The target is phenylacetate-CoA oxygenase subunit PaaJ from Actinomycetota.

Target sequence: MGPRCIRRSGNQQMRSAQMLKAVRDAVAKVTDPEYPEVTIEQLGILERVFSSGESICIDLVPTRSGCPALEIIRTDVLAAAKDVGATSVSVKFCSDPVWTPDRITEDARHILAREFFVVIRNVDGSSKCPMCENSELENRSDVGSTPCRSVSWCAECRNPIEVIRR

Starting minibinder sequence: GEKYFNANGKSFYINSKYYSNETMKLLILLELRRFAKKKNIDIESLKKFRDKLMKMKGIESVKIEYDEKKNKIIVIIKLKKQ

Here is the predicted structure of the unmutated complex.
């Protein structure tokens, strides 16, 4: 009797953990189609990556973006996971948690402000111009590119600014 | 109305004859300001910019002309009628 006591459970757990990390790292680099300098991790879209049976599951939290942008993200996430060797992948948009702008990282907020003229309304209801910090923005529309945004005007910079409501 | 501003060493002109919606005017200007922040403006970036504008609700057509002599970009936008 030449028993080969191979701890397959331990090796499979280590391989699964390595695959999960590789998938998470890859999908975390997926960028937003509207803001290509910003990743879905930075926007608070990437919620979790886990195993369920033989599948790798990726839970995404949908922003207030329209369906075409979310579908592009889903397709790109699936492709990124398969690129690192995942063979059975499920990508889902979850209704819980509900996405809020507080999920956006400070790095992403800076990029959105400086490159895209998008700011998040402060808790006190105020907004500042991302270019000159003028706090006297003029509200010009309660609806921006989506109903969840407003448009303000900075007279100092002569620029429109999209404001994300909390 | 025709609008003029300078960015990244280029002059930008907007020609839209159907500005009946203040929100649309501001969103178009916002997209132009975002585009003007680009370091390299070439044919491919101009095509992407045109395509992005074409996706905006209420836009029927977008035409971009580059006047090389004057280093000037003219954006001609036709809005859908309400």

All structures and binding outcomes here are computed predictions, not measurements.

## Variant 1

The binder substitutions are S to E at position 11, R to M at 33 and N to D at 71. What they do, basically, is leave predicted binding about as it was. In helix 1, M33 keeps arginine's contact with target F117 and trades hydrogen bonds to target R158 and N159 for packing against N159 and P160, perhaps an even exchange. Positions 11 and 71 make no lasting target contact. The starting design remains the parent sequence, on which the next variant is built.

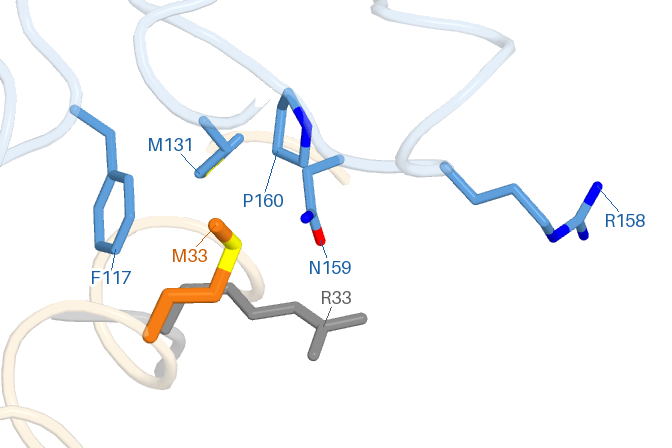
R to M at position 33, with the old side chain gray, the new one orange and target F117, M131, R158, N159 and P160 blue. These views use one predicted model apiece and draw its polar contacts as dashes; the text goes by what most predictions agree on, which may be fewer bonds.

## Variant 2

The predicted effect on affinity of L to A at position 26 and S to L at 45 is detrimental. Binder L26 rests against target R140, V151, W153 and P160, whereas alanine only grazes V151 and P160. Binder E22 also loses its salt bridge to target R140, and binder T23 its hydrogen bond to target S141. Since position 45 lies outside the interface, an underfilled hydrophobic patch is the likelier cause.

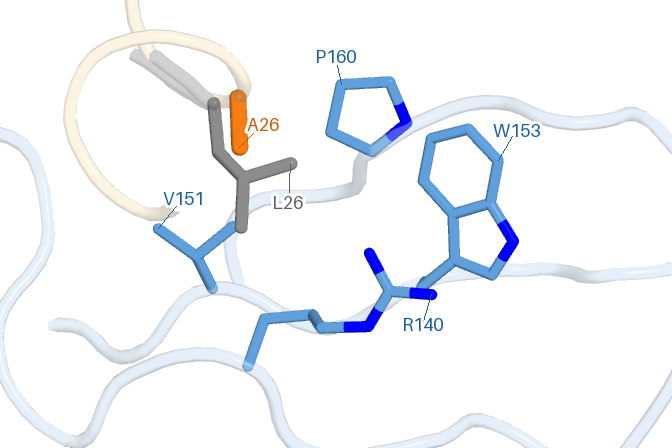
L to A at position 26, beside target R140, V151, W153 and P160.

## Variant 3

In terms of predicted binding, L to T at position 27, L to N at 30 and K to M at 37 make the binder far inferior to the parent sequence. Binder L27 lies against target G144 and S145, and binder L30 against target F117, P160 and E162. Polar replacements may weaken this hydrophobic face, but the variant cannot be placed reliably on the target, so its contacts are unknown.

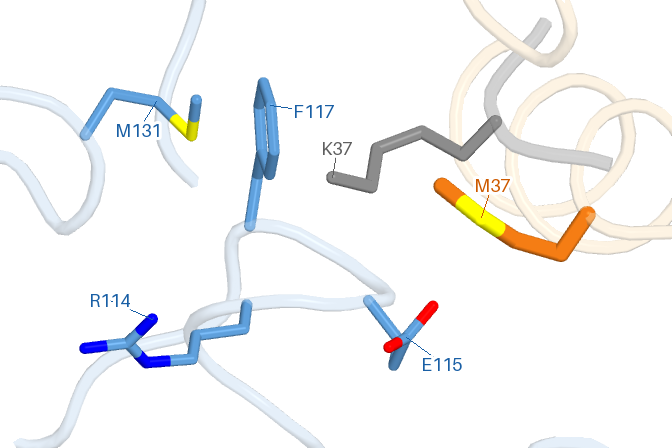
K to M at position 37, near target R114, E115, F117 and M131.

## Variant 4

Modelling T to H at position 23, R to V at 34 and K to E at 37 places the variant far below the parent sequence. No dependable complex emerges. Valine cannot keep binder R34's salt bridge to target E162, and glutamate at 37 would bring negative charge near target E115. Either could matter, as could disturbing binder T23's hydrogen bond.

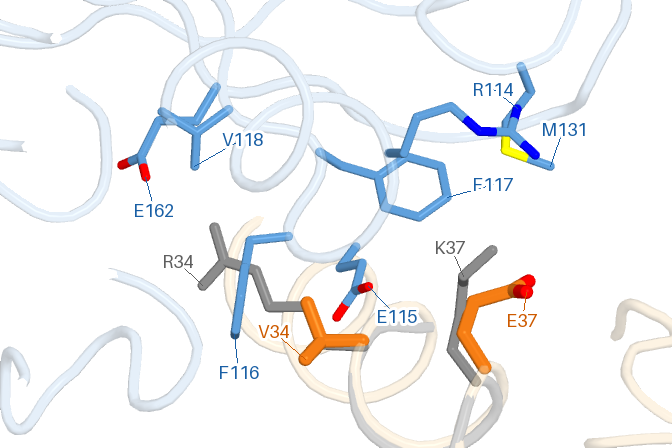
R to V at position 34 and K to E at 37, with target residues including E115, F116, F117 and E162.

## Variant 5

Given L to M at position 27 and R to K at 34, binding is expected to diminish. Methionine preserves the packing against target G144 and S145. Lysine still touches target F116 but loses arginine's hydrogen bond to that residue's backbone and its salt bridge to target E162. This suggests that arginine's reach and branched head matter beyond its charge.

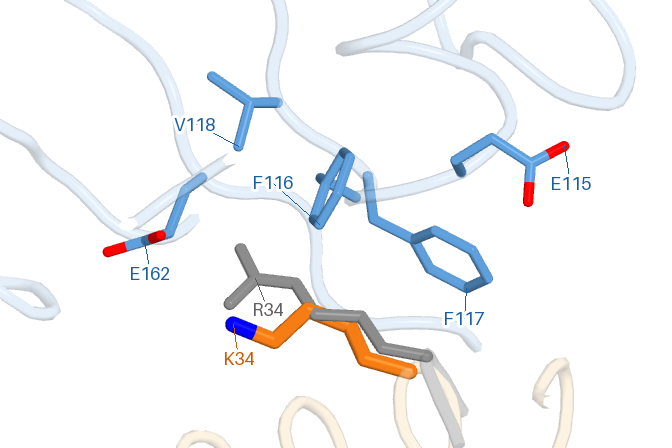
R to K at position 34, among target E115, F116, F117, V118 and E162.

## Variant 6

Here the substitutions are M to K at position 24, R to M at 33 and N to D at 71. What they do is boost predicted binding, and this becomes the parent sequence. M33 again swaps hydrogen bonds for packing. Binder Y19 gains contact with target V143, binder I43 with target F117, and binder R50 with the backbone of target C157, while binder L27, L29 and L30 lose some packing.

Variant 1 shares the substitutions at 33 and 71, so the difference lies in adding K24 or keeping S11. Neither position touches the target consistently, leaving the mechanism unclear.

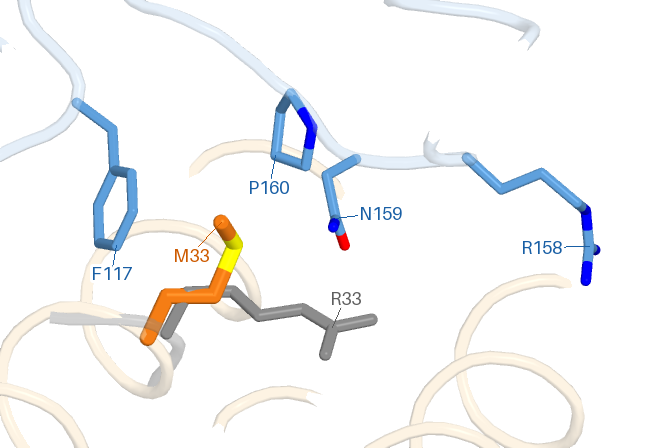
R to M at position 33, beside target F117, R158, N159 and P160.

## Variant 7

The expected effect on affinity of T to N at position 23 and L to S at 27 is strongly detrimental. In the parent sequence, these residues lie along target S141 and G144. The variant has no trustworthy bound arrangement, but both replacements remove nonpolar surface that may help seat the helix there.

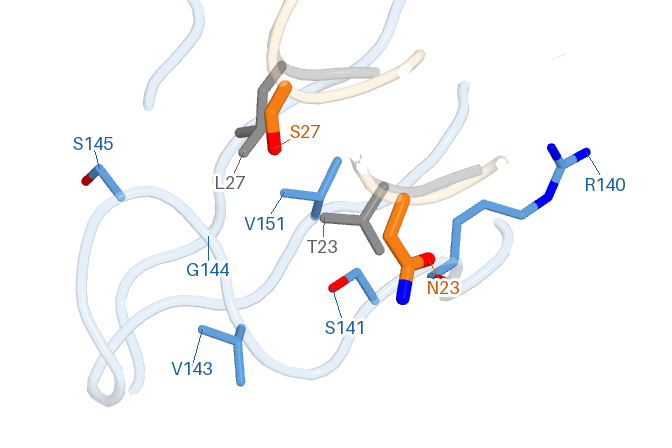
T to N at position 23 and L to S at 27, with target residues including S141, G144 and S145.

## Variant 8

For modelled binding, E to K at position 22, L to F at 26 and D to E at 51 leave the binder far inferior to the parent sequence. F26 touches the same target residues as leucine, and position 22 has no stable contact before or after. In helix 2, E51 loses aspartate's salt bridge to target R158, and the contacts gained in variant 6 disappear. The larger side chains at 26 and 51 may fit poorly despite their similar chemistry.

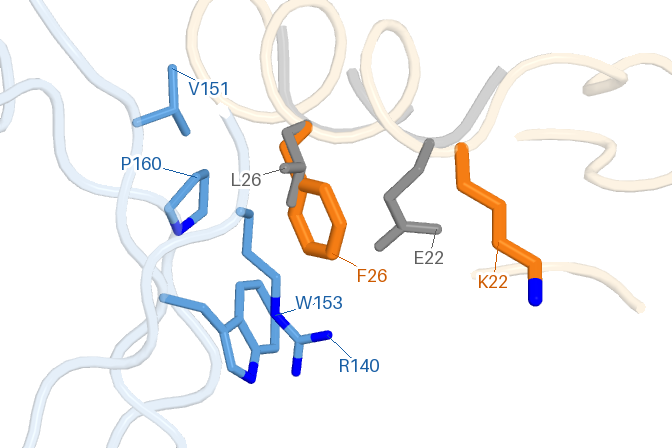
L to F at position 26 and E to K at 22, near target R140, V151, W153 and P160.

## Variant 9

The prediction for E to A at position 22 and L to I at 30 falls far below the parent sequence. Position 22 again makes no lasting contact. Binder I30 keeps leucine's contact with target P160 but not E162, and the binder shifts, giving up the contacts gained in variant 6. Isoleucine branches closer to the backbone, which may alter how the helix sits.

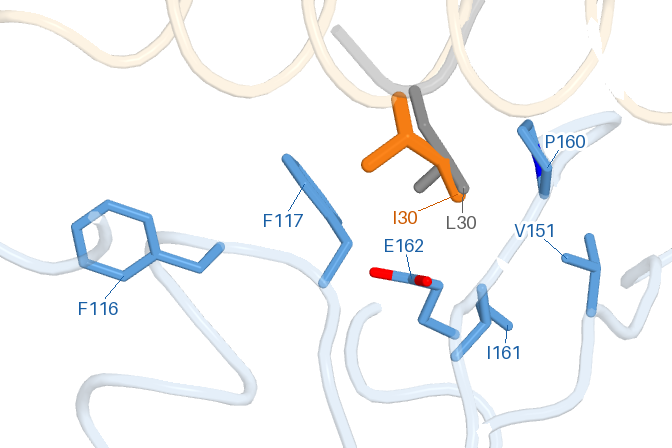
L to I at position 30, with target residues including F117, P160 and E162.

## Variant 10

Given L to E at positions 26 and 29 and K to R at 37, expected binding is greatly diminished. Binder E26 forms a salt bridge with target R140 but loses target V151 and W153. Binder E29 only brushes target P160, where leucine packs, while binder R37 hydrogen-bonds to the backbone of target R114. The new polar contacts apparently cannot repay the cost of putting charges on a hydrophobic patch.

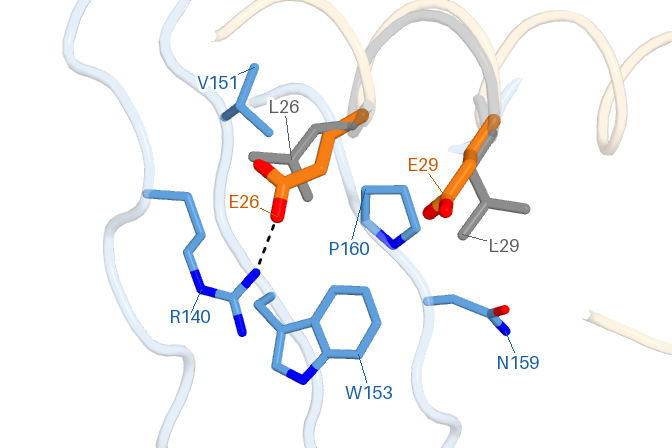
L to E at positions 26 and 29, beside target R140, V151, W153, N159 and P160.

## Variant 11

This variant combines L to F at position 26, M to L at 33 and R to D at 50. Together they sharply reduce predicted binding. Binder L33 keeps methionine's partners, but binder F26 loses target P160. Binder D50 gains a salt bridge to target R158 while surrendering arginine's hydrogen bonds to target C157, R158 and N159. That network may be worth more than pairing opposite charges, though F26 clouds the comparison.

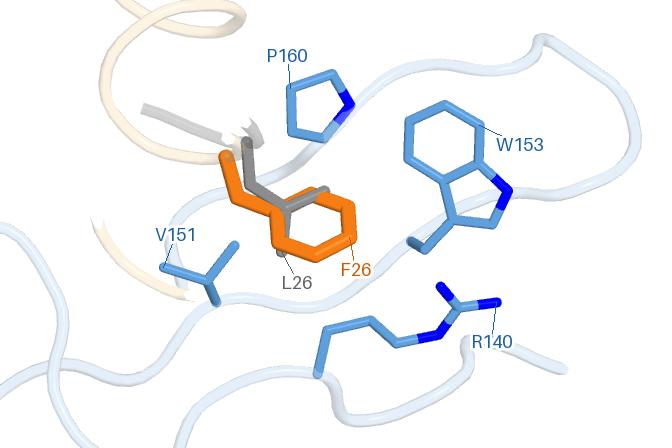
L to F at position 26, with target R140, V151, W153 and P160.

## Variant 12

For L to F at position 26 with K to N at 37, the computed effect on affinity is severely detrimental. The binder's placement is too uncertain to read contacts from. Phenylalanine may crowd leucine's site, and asparagine may be too short to lie along target E115 and F117 as lysine does.

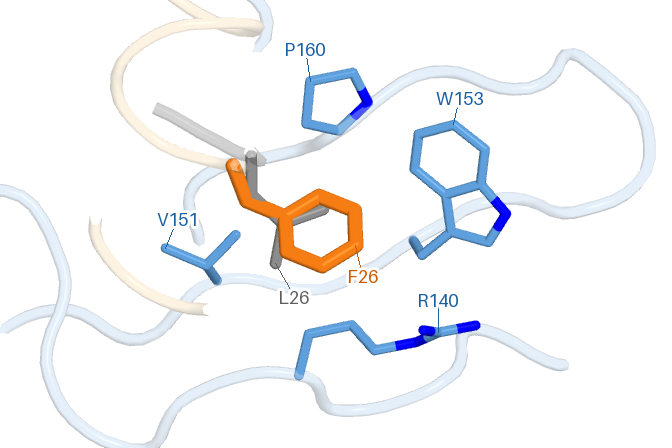
L to F at position 26, near target R140, V151, W153 and P160.

## Variant 13

In terms of binding the target, N to D at position 6 and F to L at 35 are predicted to make the binder superior to the parent sequence. Both are carried forward in the new parent sequence. Neither loop position 6 nor position 35 in helix 1 steadily contacts the target, before or after. Binder L29 regains packing against target W153, perhaps through an adjustment within the binder, but neither substitution can be credited alone.

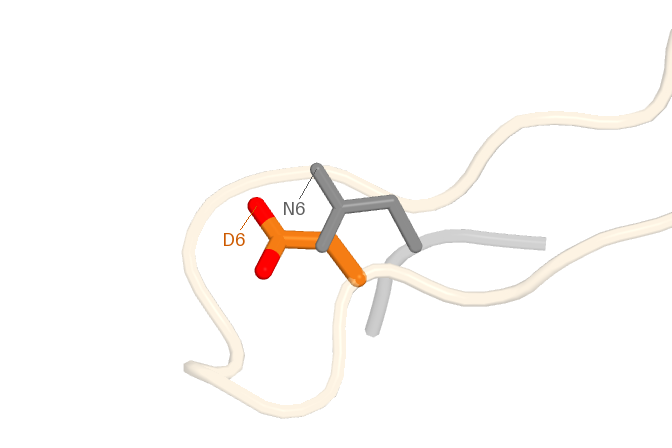
N to D at position 6, with no target residue close enough to draw.

## Variant 14

Modelling L to I at position 26, E to Q at 31 and R to M at 50 puts the variant far below the parent sequence. Isoleucine retains leucine's partners, and position 31 stays out of contact. Binder M50 touches target R158 but cannot reproduce arginine's hydrogen bonds. Binder E22's salt bridge to target R140, present in this parent sequence, also goes, as does binder T23's hydrogen bond. These polar losses plausibly contribute.

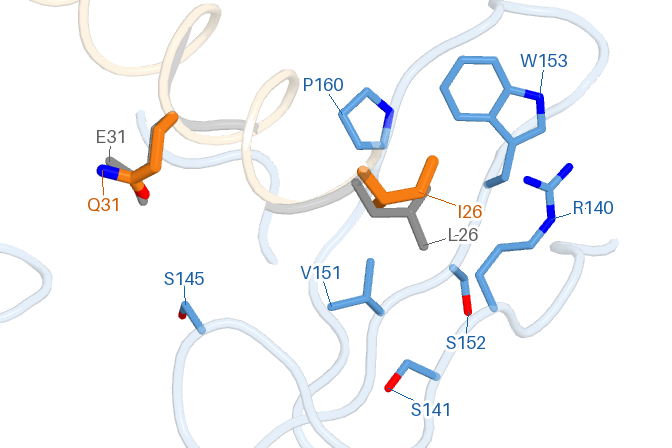
L to I at position 26 and E to Q at 31, with target residues including R140, S141, V151 and W153.

## Variant 15

Given E to Q at position 22, L to M at 30 and D to E at 51, much weaker binding is expected. No reliable complex is available to explain why. Glutamine cannot form binder E22's salt bridge, while the other substitutions may disturb packing against target P160 and pairing with target R158.

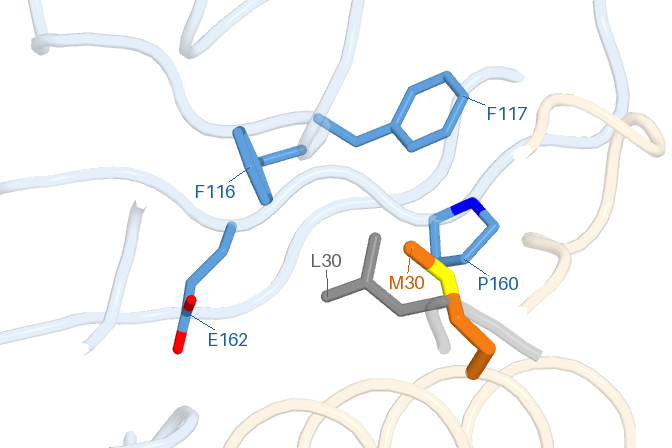
L to M at position 30, beside target F116, F117, P160 and E162.

## Variant 16

What K to M at position 37 and R to K at 50 do, basically, is leave predicted binding about the same, so the parent sequence stays. Binder M37 loses target E115 but keeps F117, and binder K50 reproduces arginine's hydrogen bonds to target C157, R158 and N159. A long packing side chain at 37 and a long hydrogen-bond donor at 50 appear sufficient.

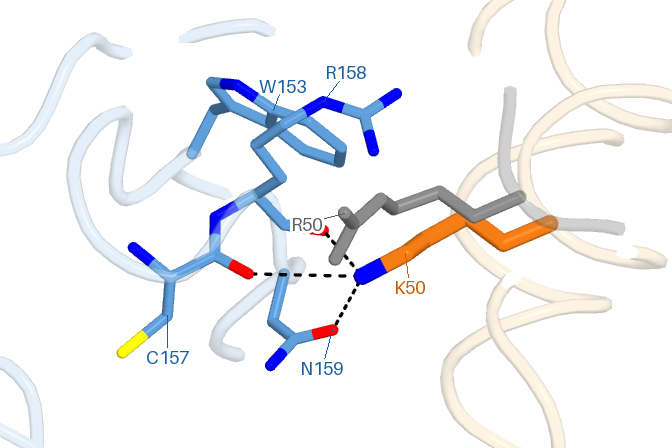
R to K at position 50, near target W153, C157, R158 and N159.

## Variant 17

The predicted effect on affinity of L to F at position 26 and R to E at 34 is strongly detrimental. The binder sits differently: its F26 leaves target R140 and W153 for the V143 to S145 loop, while still touching V151. Binder E34 pairs with target R140 in place of arginine's contacts with F116, F117 and E162. Repulsion from target E162 may encourage this rearrangement.

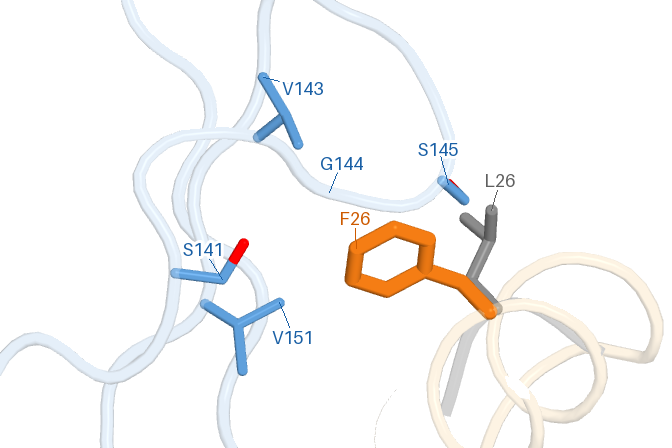
L to F at position 26, with the old binder laid onto the new pose, beside target S141, V143, G144, S145 and V151.

## The resulting design

The best design overall is variant 13, predicted to bind far better than the start. It carries N to D at position 6, M to K at 24, R to M at 33, F to L at 35 and N to D at 71. Of these, only M33 steadily touches the target.

Final sequence: GEKYFDANGKSFYINSKYYSNETKKLLILLELMRLAKKKNIDIESLKKFRDKLMKMKGIESVKIEYDEKKDKIIVIIKLKKQ

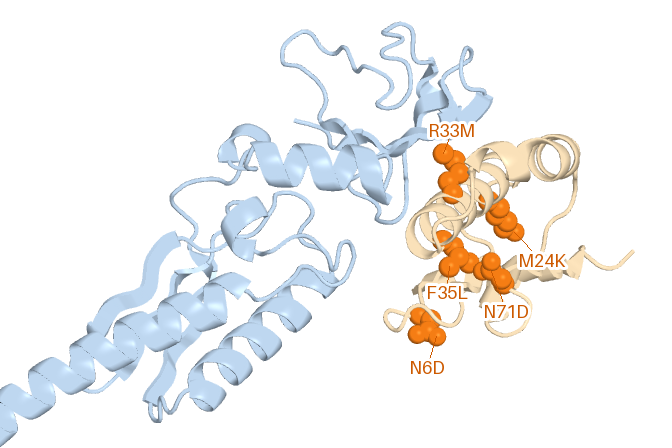
The whole final complex, with the target pale blue, the binder pale orange and side chains that differ from the start as orange spheres.

## What this target wants

The predictions favor a hydrophobic face on binder helix 1. Leucines at 26, 29 and 30 cover target V151, W153 and P160, leucine at 27 meets target G144, and methionine at 33 joins binder I43 against target F117. Position 37 appears to accept lysine or methionine.

Around this face, they favor specific polar partners: binder E22 with target R140, binder T23 with target S141, binder R34 with target E162 and the F116 backbone, and binder D51 with target R158. Arginine or lysine suits position 50, donating hydrogen bonds to target C157 through N159 despite the nearby positive charge.

They disfavor small, charged or aromatic residues at 26, polar replacements for the interface leucines, and loss of R34 or the donor at 50. Even conservative substitutions, such as isoleucine at 26 or 30 and glutamate at 51, occur only in variants with much poorer predicted binding. Because every variant combines substitutions, these preferences remain inferences. Overall, the predictions favor preserving the central contacts while exploring positions outside the interface.